# Side-chain replacements in a minibinder against Burkholderia shikimate kinase

The starting design was a 63-residue minibinder that laid two helices against a patch of helix and loop on shikimate kinase from Burkholderia. All structures and binding effects described here were predicted by computation, and none was measured in the laboratory.

Target sequence: MTAARHPRIALIGMPGAGKTTIGAALAAALDRPFADSDREMEQRFGAPLAMLFPLPTFRAREAGVIDALSQRDTLILATGGGAVLRDDTRARLKARCHVIYLVSDIDALYRRTGRDPARPLLDVPDPRAMLAELQRTRDPLYRACAHCLLDTRDASIDEIVAAALAESASASA

Starting design: MSLKELLDYVIYLAKKIVESKKKLREEGGAMSPEDREVMRELIAFSIKMYKKFLKKYLEEAAE

In silico complex, binder last:
Amino acid sequence: MTAARHPRIALIGMPGAGKTTIGAALAAALDRPFADSDREMEQRFGAPLAMLFPLPTFRAREAGVIDALSQRDTLILATGGGAVLRDDTRARLKARCHVIYLVSDIDALYRRTGRDPARPLLDVPDPRAMLAELQRTRDPLYRACAHCLLDTRDASIDEIVAAALAESASASA
Amino acid sequence: MSLKELLDYVIYLAKKIVESKKKLREEGGAMSPEDREVMRELIAFSIKMYKKFLKKYLEEAAE
């Protein structure tokens, strides 16, 4: 009898790490529902994430959305890049899900995040250095939350999904 | 941002303010107190951004 995969798999990582794309592909491969906390926030309030992210209550409402999503029976959950900043969100994800940290390099992250039209990359002298600093401060939080790290550097979406499937097949509930 | 893109964004923000106020007025009774607070913050932020980008547009249009 093959051990069952954990019913909930959560993806964490920096903005631009591919959580939504990889998460959707993983959900399709496992025939599970897919949710993205950033999309849930946008749909709930009728505004793009760029307008919600700066709001004082954003992290608290994000935590509430993730609290609800992480209690579903089965789910592949992509989380916002800053979700791990709250202790309660990290604890809930770690306790309720198999958490995969998608590790990316700064060049890939910079290319992907530089496309946000409302993001004030133009308001900083060195946006790449800003992303590097953000990654450095968040990386310990991602590592503390994660059960598994997947290096996405130089890997195709299919290779990352295959690695996630293989890794999660051996994960204990 | 081109001057045209800047103006388009100003118009977008004005429309967002109107839409968000309407949503809060019409759906606010069904929202949790936390969700209503986020909606109020969104409206306030949208107005702040509208003022900022309108000022930027007017300055650049004068050049």

The binder's second helix supplied most of the interface. Its Asp35 formed salt bridges with target Arg44 and Arg61 and, with Val38 and Met39, lay against target Phe45. Further along, binder Glu41 hydrogen-bonded to target Thr57, while binder Leu42 and Phe45 covered a nonpolar surface around target Met51. From the first helix, Tyr12 and Lys16 reached target Met51, and Lys23 touched target Phe45. Each mutant was compared with the working design, the best sequence at that point.

## 1. K16M

Given K16M, the mutant was expected to surpass the starting design in binding the target. Lys16, on the binder's first helix, had hydrogen-bonded to the backbone of target Gly46 and touched Met51, whereas methionine rested on target Ala47. An uncharged chain may have been easier to bury against this loop, outweighing the lost hydrogen bond. The replacement was carried forward.

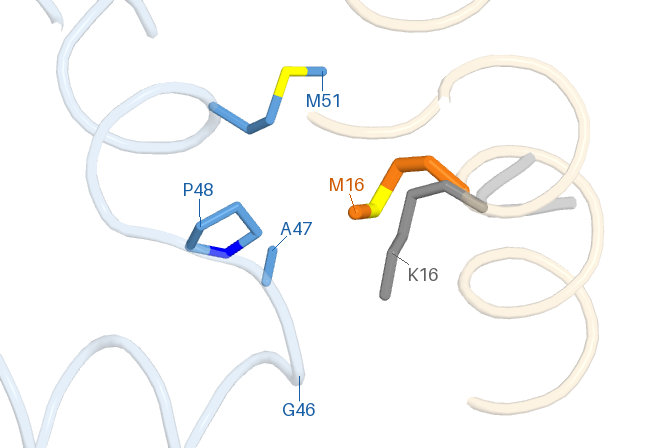
K16M beside target Gly46, Ala47, Pro48 and Met51, with the old side chain in gray, the new one in orange and target residues in blue. These views use one predicted model apiece and draw its polar contacts as dashes; the description keeps to bonds found in a majority of the models.

## 2. E41K

With E41K applied, binding was predicted to be greatly reduced. Glu41, on the binder's second helix, had lain along target Leu55, Pro56 and Thr57, hydrogen-bonding to the threonine's backbone and side chain. The mutant could not be placed reliably on the target, perhaps because lysine cannot accept hydrogen bonds as a carboxylate does. Glutamate was retained.

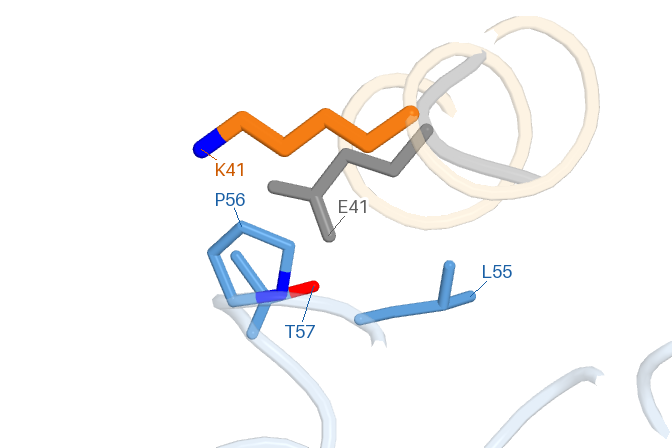
E41K, superimposed on the working design's pose, near target Leu55, Pro56 and Thr57.

## 3. F45L

The prediction was that F45L, in the binder's second helix, weakened binding. Leucine met target Met51, Pro54 and Leu55, as phenylalanine had. Elsewhere, binder Met49 gained contact with target Met51, and binder Leu42 lost target Leu52. The smaller side chain probably covered this surface less fully than the ring, which was kept.

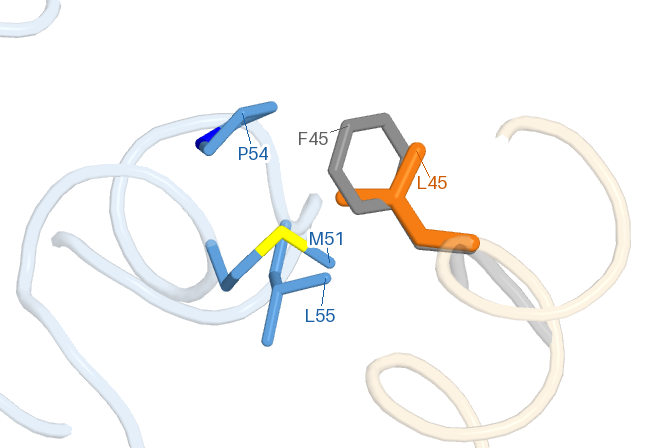
Binder replacement F45L with target Met51, Pro54 and Leu55.

## 4. Y12F

There was reason to expect that Y12F made binding stronger. In the working design, Tyr12 of the first helix touched only target Pro48, while phenylalanine reached both Pro48 and Met51. Removing the hydroxyl plausibly let the ring settle more closely against these nonpolar residues. The working design became Y12F/K16M.

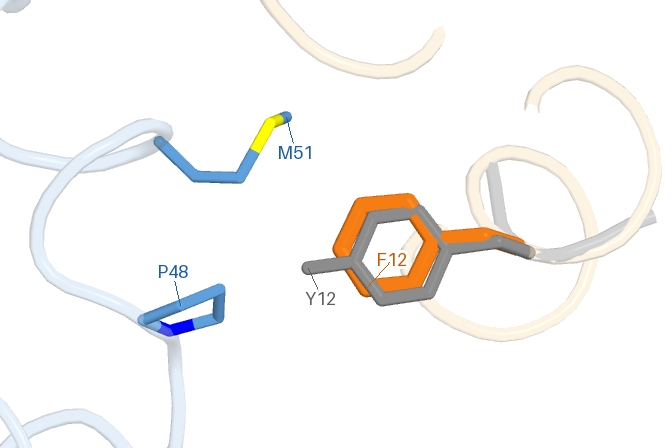
Y12F with target Pro48 and Met51.

## 5. M39K

Given M39K, the mutant was expected to fall far short of the working design in binding. Binder Met39 had rested against target Phe45, and lysine instead hydrogen-bonded to that residue's backbone. Binder Lys23 also lost target Phe45, and binder Leu42 lost target Leu52. A polar bond seemed a poor exchange for hydrophobic packing here, and methionine stayed.

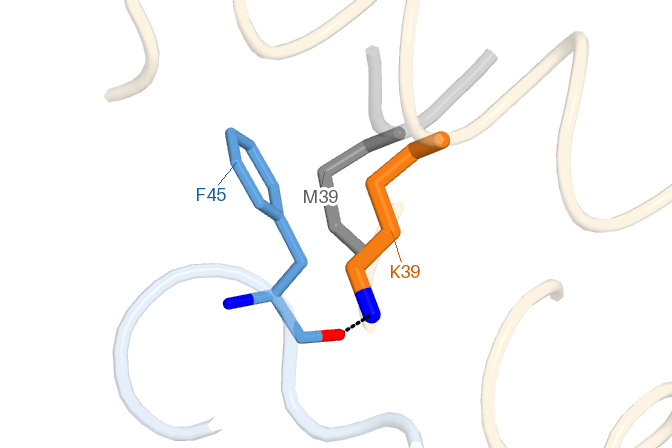
M39K beside target Phe45.

## 6. E41V

With E41V applied, binding was presumably much reduced. No dependable bound arrangement emerged, so the new contacts were unknown. Valine is short and nonpolar, and the likely cost was the hydrogen bonding between binder Glu41 and target Thr57. The mutant was set aside.

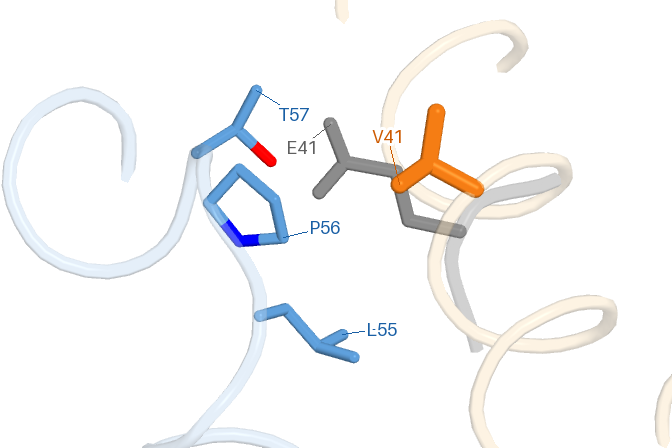
E41V, superimposed on the working design's pose, near target Leu55, Pro56 and Thr57.

## 7. M39F

The calculations suggested that M39F weakened binding. Like methionine, the new ring on the second helix contacted target Phe45, but binder Lys23 no longer did. Hydrophobicity alone was apparently insufficient, and flexible methionine may have shared this space more easily. The working design was unchanged.

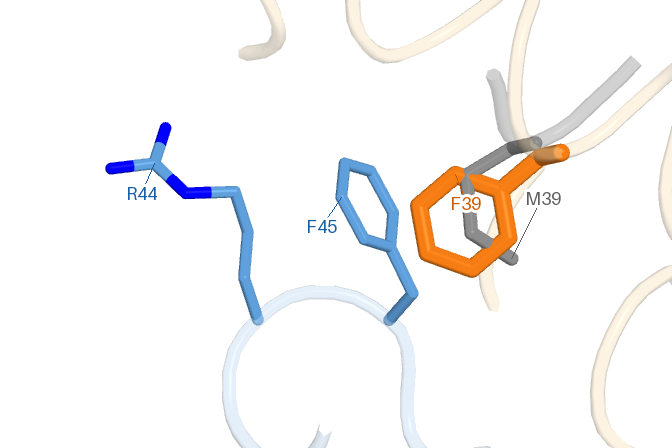
M39F with target Arg44 and Phe45.

## 8. V38F

There were grounds to expect that V38F made binding stronger. Val38, on the binder's second helix, had reached only target Phe45 and Arg61. Phenylalanine kept these and added target Met41, Leu52, Leu55, Thr57 and Phe58, while binder Leu42 gained target Leu55. The ring appeared to fill a largely hydrophobic pocket that valine was too short to occupy. The working design became Y12F/K16M/V38F.

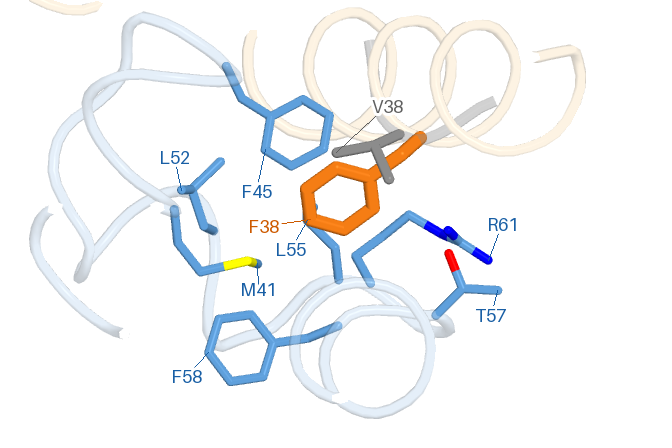
V38F among target Met41, Phe45, Leu52, Leu55, Thr57, Phe58 and Arg61.

## 9. D35I

Given D35I, the mutant was expected to bind far less well than the working design. Isoleucine still touched target Phe45 but lacked the salt bridges from binder Asp35 to target Arg44 and Arg61. Binder Lys23 and Met39 also left target Phe45, the lysine bonding to the Arg44 backbone instead, and binder Met16 replaced Phe12 against target Met51. Loss of the charge pairing was the most plausible cause, and aspartate was retained.

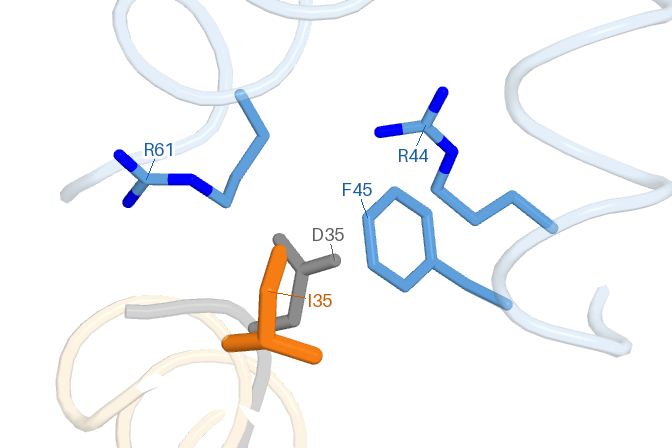
D35I with target Arg44, Phe45 and Arg61.

## 10. L42V

With L42V applied, predicted binding fell sharply. Binder Leu42 had spanned target Ala47, Met51, Leu52 and Leu55, but valine reached only the leucines. Binder Phe12, Phe38 and Glu41 lost target Met51, Met41 and Pro56, respectively. Binder Met16 gained target Met51, and binder Ser20 and Lys23 formed hydrogen bonds to the target backbone, apparently without compensating. Shortening this central side chain seemed to unsettle the surrounding interface, and leucine was kept.

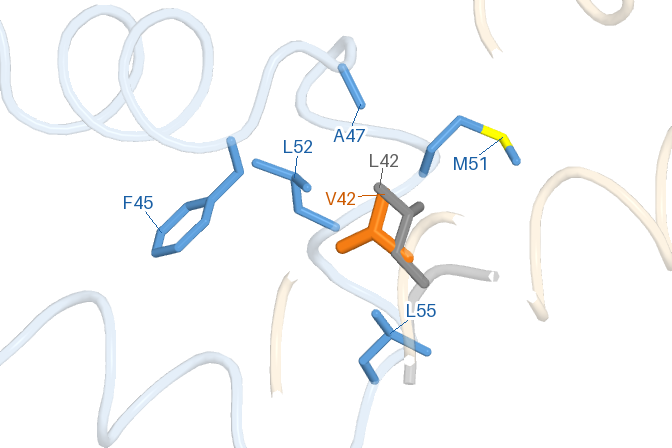
L42V with target Phe45, Ala47, Met51, Leu52 and Leu55.

## 11. E41Y

The prediction was that E41Y greatly weakened binding. Tyrosine touched only target Pro56, giving up the contact with target Leu55 and the hydrogen bonds to Thr57. Its hydroxyl, held at the end of a bulky ring, presumably could not take the carboxylate's place. The replacement was not adopted.

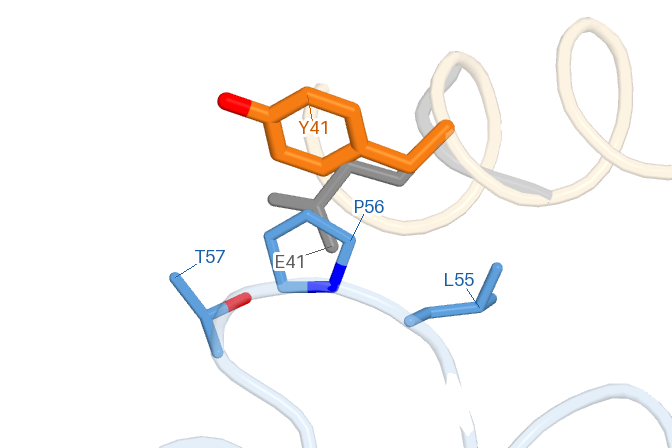
E41Y beside target Leu55, Pro56 and Thr57.

## 12. E41V in the presence of Phe38

There was reason to expect that E41V, now applied to the design carrying Phe38, made binding weaker. Valine merely grazed target Leu55 and Pro56 and made no bond to Thr57. Binder Phe12 and Phe38 lost target Met51 and Met41, respectively, while binder Met16 gained target Met51 and binder Lys23 gained target Gly46. The penalty was milder than before, possibly because Phe38 helped hold the binder in place, but glutamate again stayed.

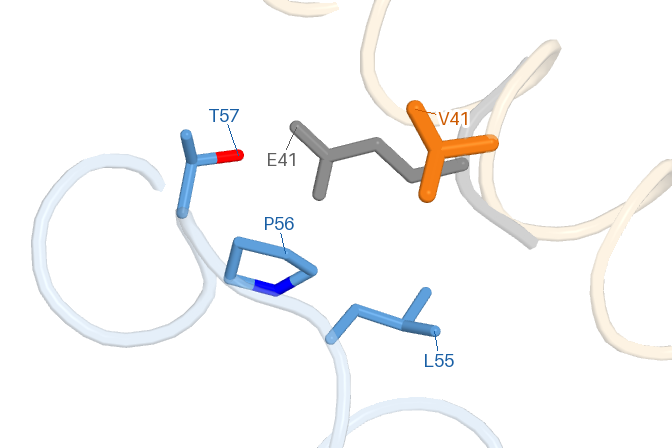
E41V with target Leu55, Pro56 and Thr57.

## 13. D35M

Given D35M, the mutant was expected to fall far below the working design in binding. Its position on the target was too uncertain for contacts to be assigned. Like isoleucine, methionine offered no negative charge to target Arg44 and Arg61, which suggested that a flexible nonpolar chain could not stand in for the acid either. Binder Asp35 was retained.

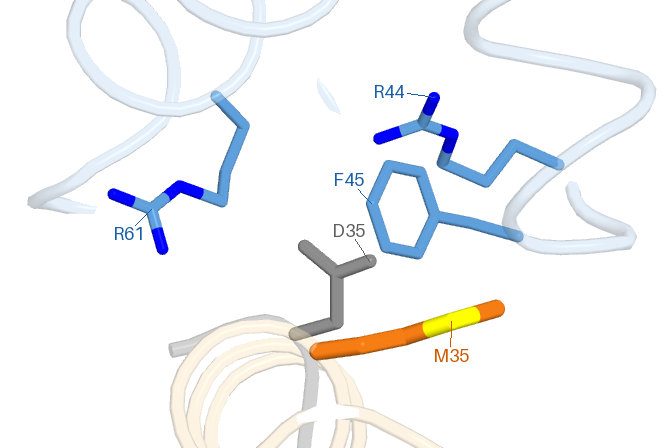
D35M with target Arg44, Phe45 and Arg61.

## 14. L13F

With L13F applied to the binder's first helix, binding was presumably reduced. Both leucine and phenylalanine lay against target Met51. Binder Phe12 lost target Pro48, while binder Met16 and Lys23 gained target Met51 and Gly46, respectively. These mixed changes did not clearly explain the result, although the larger ring may have disturbed its neighbour. Leucine was kept.

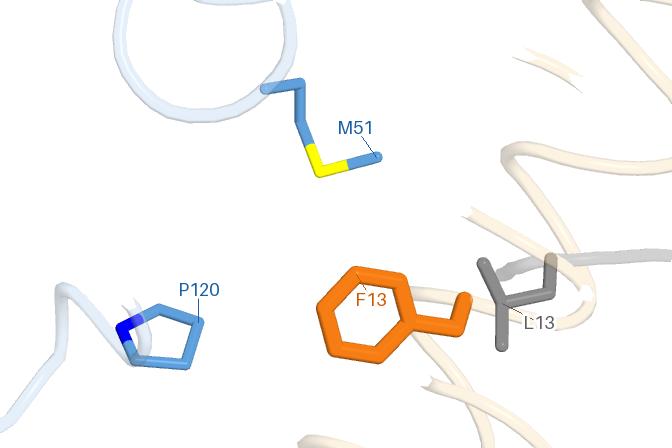
L13F with target Met51 and Pro120.

## 15. E34Q

The calculations suggested that E34Q left binding essentially unchanged. Glu34, on the binder's second helix, had leaned against target Arg61 without forming a salt bridge, and glutamine did the same. The charge at this position therefore seemed dispensable. The replacement was not carried forward.

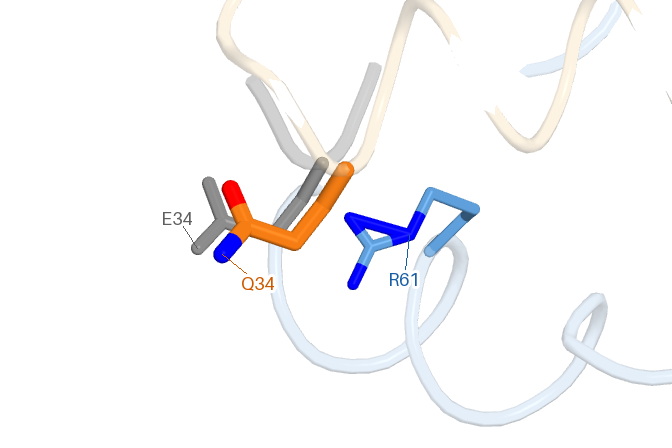
E34Q beside target Arg61.

## 16. F38I

There were grounds to expect that F38I made binding weaker. Isoleucine preserved contact with target Phe45, Leu55 and Arg61 but lost Met41, Leu52, Thr57 and Phe58. As with the original valine, a smaller branched side chain appeared to leave the pocket partly empty. Binder Phe38 remained.

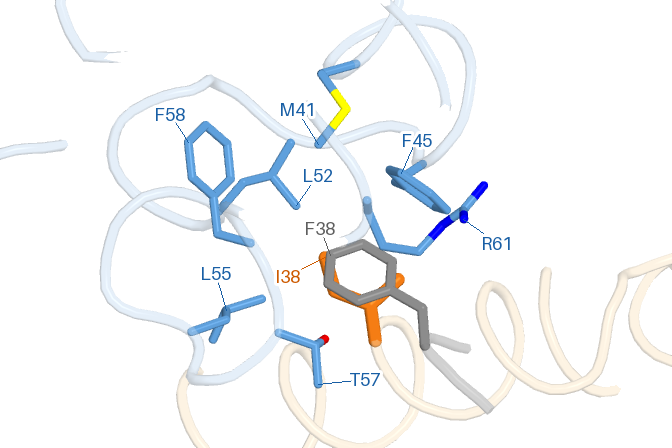
F38I among target Met41, Phe45, Leu52, Leu55, Thr57, Phe58 and Arg61.

## The final design and the target's preferences

The best design of the series was Y12F/K16M/V38F. Its interface was modelled with confidence, and it was predicted to bind far better than the starting design.

Final design: MSLKELLDYVIFLAKMIVESKKKLREEGGAMSPEDREFMRELIAFSIKMYKKFLKKYLEEAAE

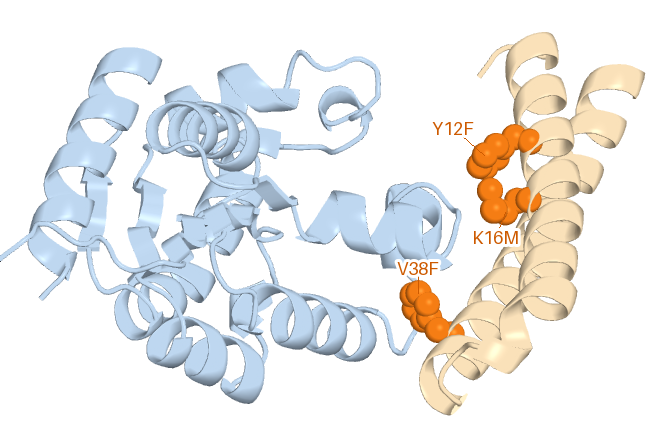
The final complex, with the target in pale blue, the binder in pale orange and the side chains of Y12F/K16M/V38F as orange spheres.

The predictions favored a second helix with a hydrophobic centre flanked by acidic residues. At the centre, they preferred phenylalanine at binder position 38 for the pocket lined by target Met41, Leu52 and Phe58, methionine at 39 against target Phe45, and leucine at 42 and phenylalanine at 45 over target Met51 and Leu55. On the flanks, binder Asp35 paired with target Arg44 and Arg61, and binder Glu41 hydrogen-bonded to target Thr57. On the first helix, nonpolar Phe12, Leu13 and Met16 suited the surface formed by target Ala47, Pro48 and Met51.

The binder changes most strongly disfavored were removing the acid at 35 or 41, placing lysine at 39 and shortening Leu42, whereas the charge at 34 appeared optional. Added bulk was favored where there seemed to be a pocket to fill: phenylalanine improved predicted binding at position 38 but reduced it at 13 and 39.